Student: The target is a PTS EIIA type-4 domain-containing protein from Gammaproteobacteria: MSVGLVIVTHGETGATLIGEAEFILGEKLEAVQFVAFEHSEGHQKEIFRIHESIESAQTGDGVLVLTDLMGASPSNRVAVLLEHFDAVMVTGVNLAMLLCVWANRDMPLGQLTRKAAECGRRSVKIFQE

The starting design is a 63-residue minibinder: MTRAERVEALFKELNPINDKMRVLEERAERDGGFSDADRARHEELRKQSNEVTFKLWVIAANA

How does it sit?

Tutor: Mainly on its first helix. Binder Arg3, Ala4 and Val7 gather around target Leu25, Phe11 covers a hydrophobic patch, and polar residues further along face target Lys115, Glu118 and Arg122. The second helix reaches target Ile24 and Lys125. All structures and binding changes here are computed, not measured.

Student: Would E8D+D19Y tighten or loosen the grip on the target?

Tutor: Loosen it, by prediction. Binder Glu8 only grazes target Ala103, while Asp19 forms a salt bridge with target Lys115. Losing that bridge may matter, but the mutant has no reliable pose to explain it.

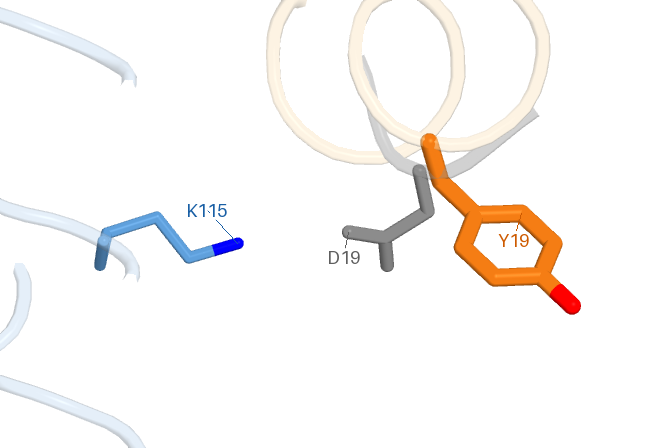
D19Y beside target Lys115, with the old side chain gray, the new one orange and target residues blue. Dashes in these pictures mark polar contacts in a single prediction; the text goes by what most predictions agree on, which may be fewer bonds.

Student: Tell me whether T53K leaves binding better or worse than the reference, our best design so far.

Tutor: Far worse, as modelled. Binder Thr53, on the second helix, brushes target Lys125. The mutant's placement is uncertain, but two neighboring lysines would plausibly repel.

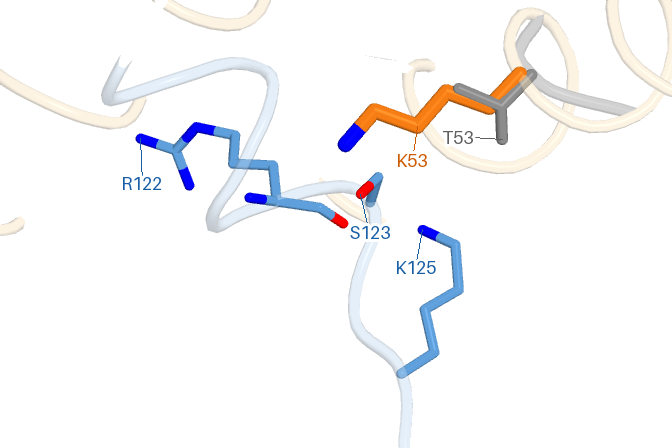
T53K laid onto the reference pose, with target Arg122, Ser123 and Lys125.

Student: Does M21F+N50L tend to improve or spoil binding?

Tutor: It is predicted to spoil it badly. Binder Met21 lightly touches target Arg122, and Asn50 makes a hydrogen bond to target Lys125 that leucine's side chain cannot. With no dependable pose, neither replacement can be singled out.

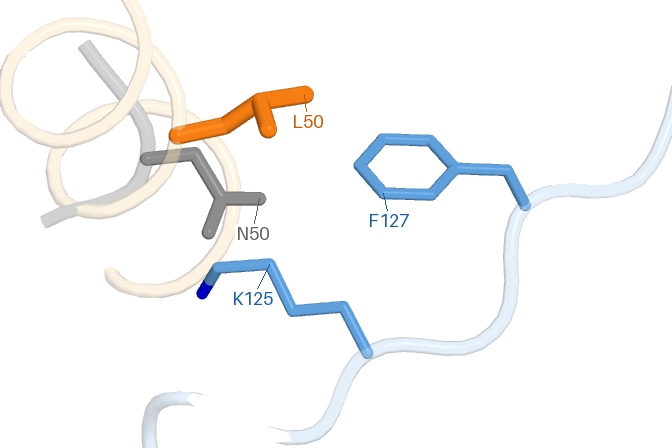
N50L with target Lys125 and Phe127.

Student: Does E25L hurt binding?

Tutor: Yes, predicted binding falls sharply. Binder Glu25 pairs with target Arg122. No convincing pose emerges with leucine, suggesting that this salt bridge is an important anchor.

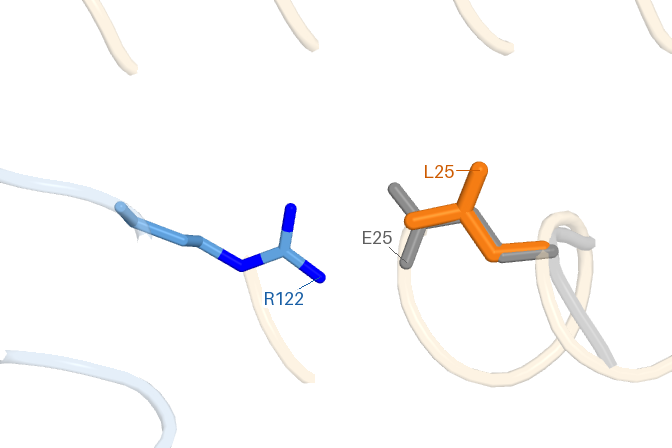
E25L laid onto the reference pose, with target Arg122.

Student: Would T53D tighten or loosen the grip?

Tutor: Tighten it greatly, in the prediction, so this becomes the reference. Binder Asp53 rests against target Lys125 and forms a salt bridge. Since lysine here does the opposite, charge is the likely reason. Elsewhere, binder Ala4, Val7 and Glu8 gain contact with target Trp102, while packing eases at binder Arg3 and Asn18.

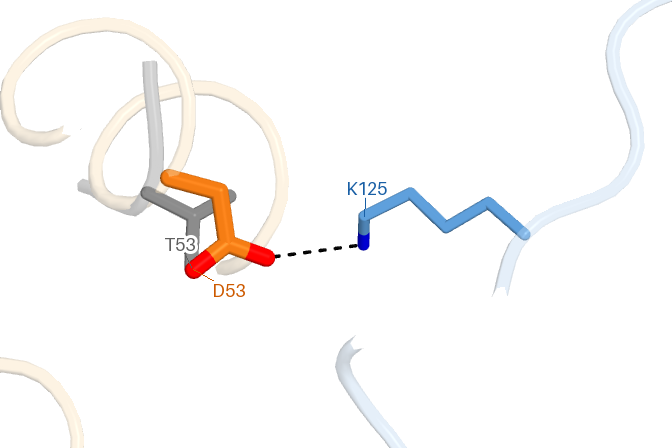
T53D with target Lys125.

Student: Does R46E leave binding better or worse than the reference?

Tutor: Neither; computed binding looks about equal, and Arg46 stays. Neither side chain at this second-helix position steadily touches the target. Added negative charge seems to need a partner within reach.

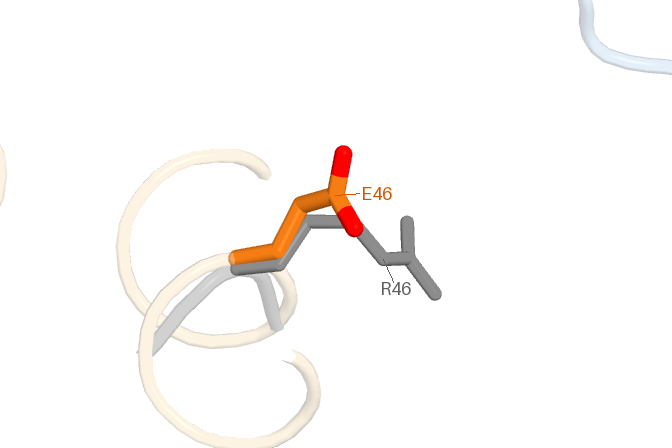
R46E, with no target residue close enough to draw.

Student: Does A4M+V7A improve or spoil binding?

Tutor: It spoils predicted binding severely. Binder Ala4 and Val7 both nestle against target Leu25 and Trp102. Methionine may crowd that spot while alanine leaves a gap, but there is no trustworthy pose to confirm either.

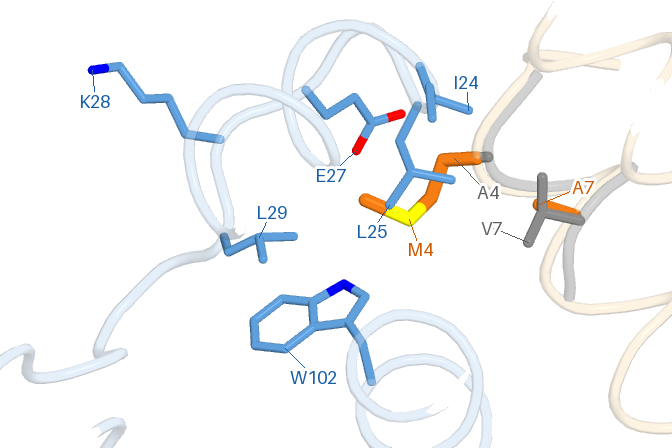
A4M+V7A with target Ile24, Leu25, Glu27 and Trp102.

Student: Does R3V hurt binding?

Tutor: Yes, it is expected to. Binder Arg3 hydrogen-bonds to the backbone of target Phe23 and Ile24. Short, nonpolar valine only skims target Ile24 and Leu25, and the backbone hydrogen bond between binder Ala4 and target Leu25 also disappears. Arginine apparently pins this end of the helix.

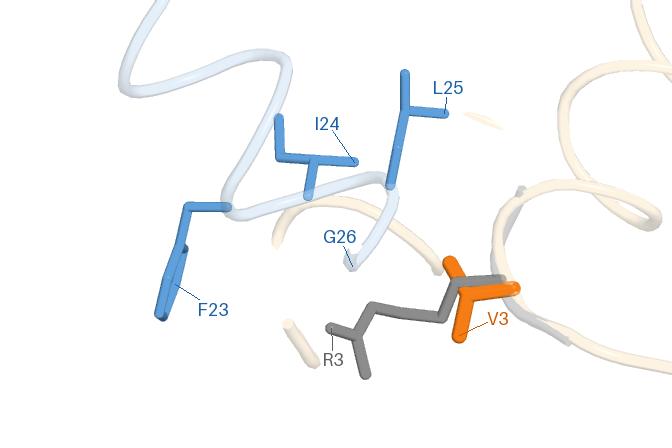
R3V with target Phe23, Ile24, Leu25 and Gly26.

Student: Would V7F+K12N tighten or loosen the grip?

Tutor: Loosen it greatly, as modelled. Binder Phe7 reaches target Ile24 and Leu99, but binder positions 4, 7 and 8 all lose their packing against target Trp102. Binder Asn12 also gives up lysine's salt bridge to target Asp106. Either loss could be responsible.

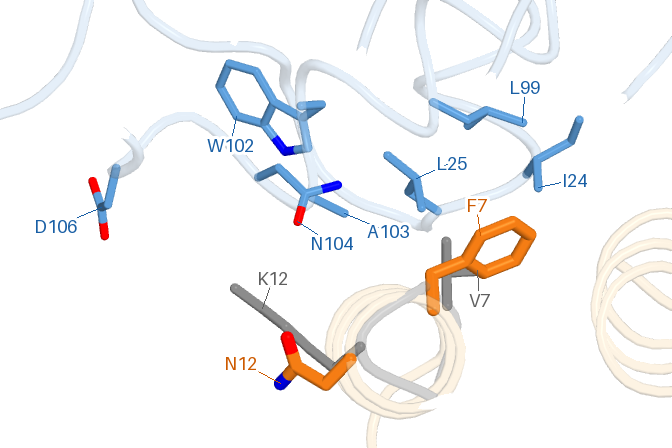
V7F+K12N with target Ile24, Leu25, Leu99, Trp102 and Asp106.

Student: Tell me whether N18H+N50D binds better or worse than the reference.

Tutor: Better, by prediction, and both replacements carry forward. Binder His18 lies against target Glu118 as well as Arg122, while Asp50 turns a hydrogen bond with target Lys125 into a salt bridge. Both look helpful, but their shares are unknown.

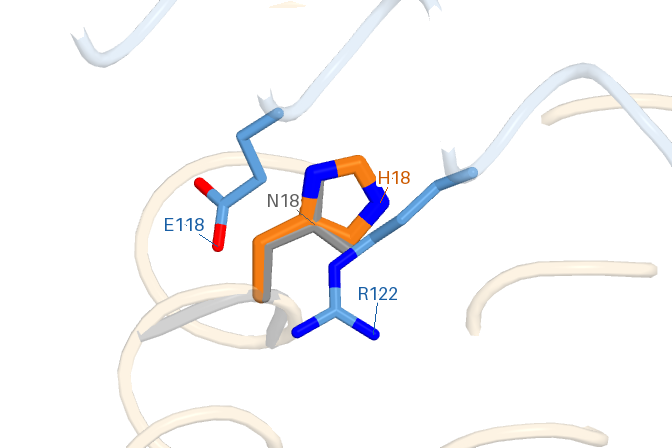
N18H with target Glu118 and Arg122.

Student: Does A4Y+V7W tend to improve or spoil binding?

Tutor: It is predicted to spoil it badly. Binder Tyr4 gains hydrogen bonds to target Trp102 and Arg105, and binder Trp7 reaches target Leu99 and Ala103. Yet the backbone bond to target Leu25 goes, and binder Glu8 and Phe11 lose contacts. The large rings may stop the helix from seating closely.

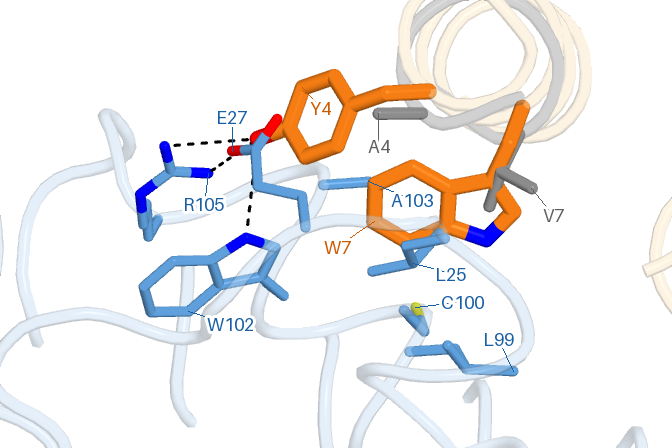
A4Y+V7W with target Leu25, Leu99, Trp102, Ala103 and Arg105.

Student: Does E8K+W57F hurt binding?

Tutor: No, it helps in the prediction, and this mutant becomes the reference. Binder Lys8 gives up glutamate's salt bridge with target Arg105 but lies against target Ala103 as well as Trp102, perhaps using its long hydrocarbon stem. Binder position 57 has no lasting target contact either way. The contacts don't settle which replacement helps.

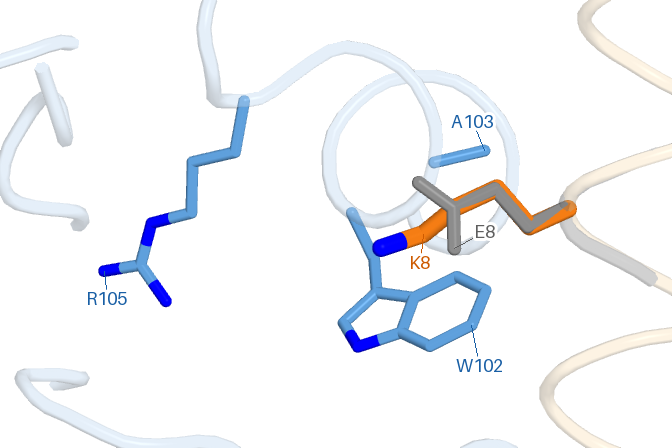
E8K with target Trp102, Ala103 and Arg105.

Student: Would K8A+H18D tighten or loosen the grip?

Tutor: Loosen it greatly, by prediction. Binder Ala8 no longer reaches target Ala103. Binder Asp18 bridges to target Lys115 and Arg122, but sits near the negative Glu118, and binder Met21 and Glu25 lose their hold on that arginine. New salt bridges may come at the cost of existing ones.

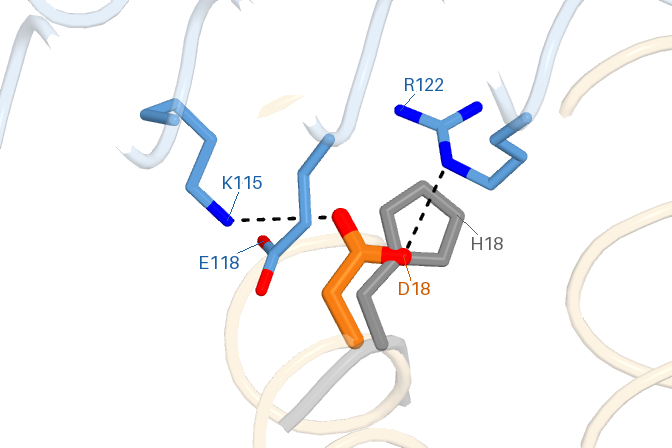
H18D with target Lys115, Glu118 and Arg122.

Student: Does F11S+K12E leave binding better or worse?

Tutor: Worse, as computed. Binder Phe11 covers target Leu99, Cys100, Ala103 and Cys119, and serine trades that packing for a hydrogen bond to target Asn104. Binder Glu12 loses the bridge to target Asp106. Either could account for the drop.

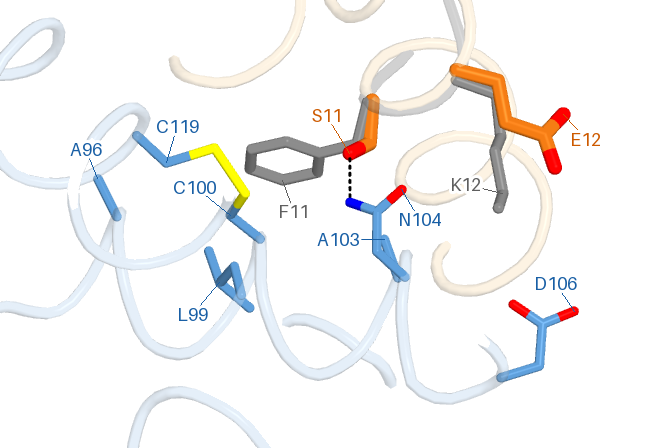
F11S+K12E with target Leu99, Cys100, Ala103, Asn104, Asp106 and Cys119.

Student: Does F11I improve or spoil binding?

Tutor: It seems to do neither in the prediction, so binder Phe11 stays. Isoleucine keeps target Leu99, Cys100 and Ala103 but misses Cys119. This patch apparently accepts hydrophobic bulk without an aromatic ring.

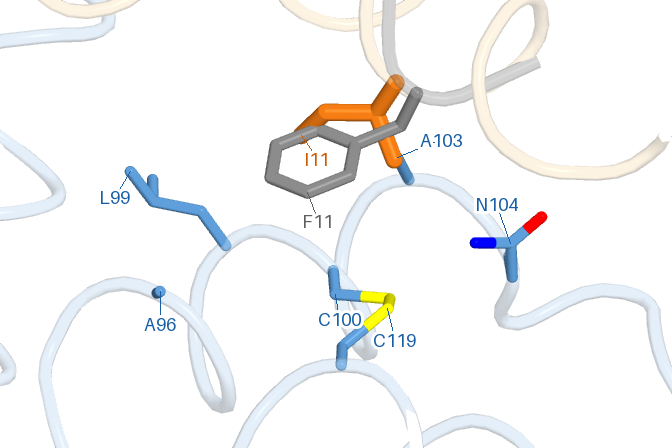
F11I with target Leu99, Cys100, Ala103 and Cys119.

Student: Does K8F+H18E hurt binding?

Tutor: Yes, modelled binding suffers heavily. Binder Phe8 keeps lysine's packing partners, but binder Ala4 and Val7 come away from target Trp102. Binder Glu18, like aspartate, bridges to target Lys115 and Arg122 while approaching Glu118. Repulsion and disturbed packing are both possible causes.

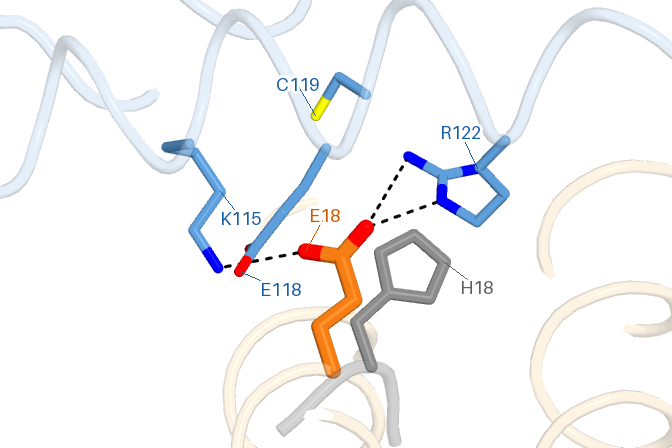
H18E with target Lys115, Glu118, Cys119 and Arg122.

Student: Would A4E tighten or loosen the grip?

Tutor: Loosen it, by prediction. Binder Glu4 keeps the backbone bond to target Leu25 but brings negative charge beside target Glu27, and binder positions 4 and 7 lose target Trp102. A small, neutral residue probably fits better.

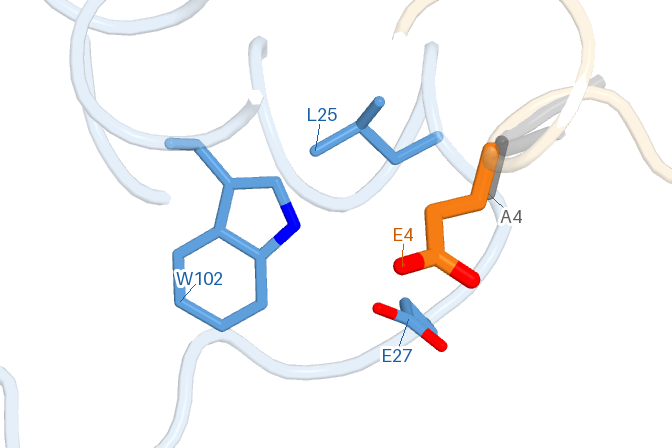
A4E with target Leu25, Glu27 and Trp102.

Student: Which design is best overall?

Tutor: The one carrying E8K+N18H+N50D+T53D+W57F. It is predicted to bind far better than the start, with a confidently modelled interface: MTRAERVKALFKELNPIHDKMRVLEERAERDGGFSDADRARHEELRKQSDEVDFKLFVIAANA

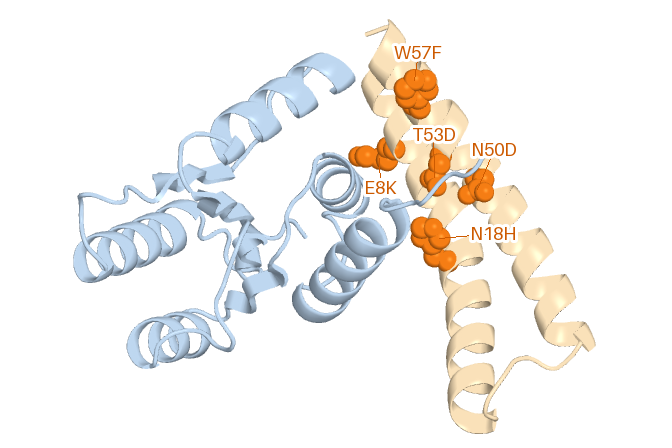
The whole final complex, with the target pale blue, the binder pale orange and side chains that differ from the start as orange spheres.

Student: What does this target want from a binder?

Tutor: The predictions favor a closely seated first helix. Binder Arg3 holds the target backbone, compact Ala4 and Val7 meet target Leu25 and Trp102, and phenylalanine or isoleucine at binder position 11 covers the patch around target Leu99.

They also favor matched charges: binder Glu25 for target Arg122, and binder Asp53 for target Lys125. Binder Lys8, Lys12, His18 and Asp50 look useful too, though their evidence comes only from paired replacements.

They disfavor lysine at binder position 53, glutamate at 4, and nonpolar replacements for Arg3 or Glu25. Paired mutants also warn, less cleanly, against bulky residues at 4 and 7, a small polar residue at 11, and acids at 18.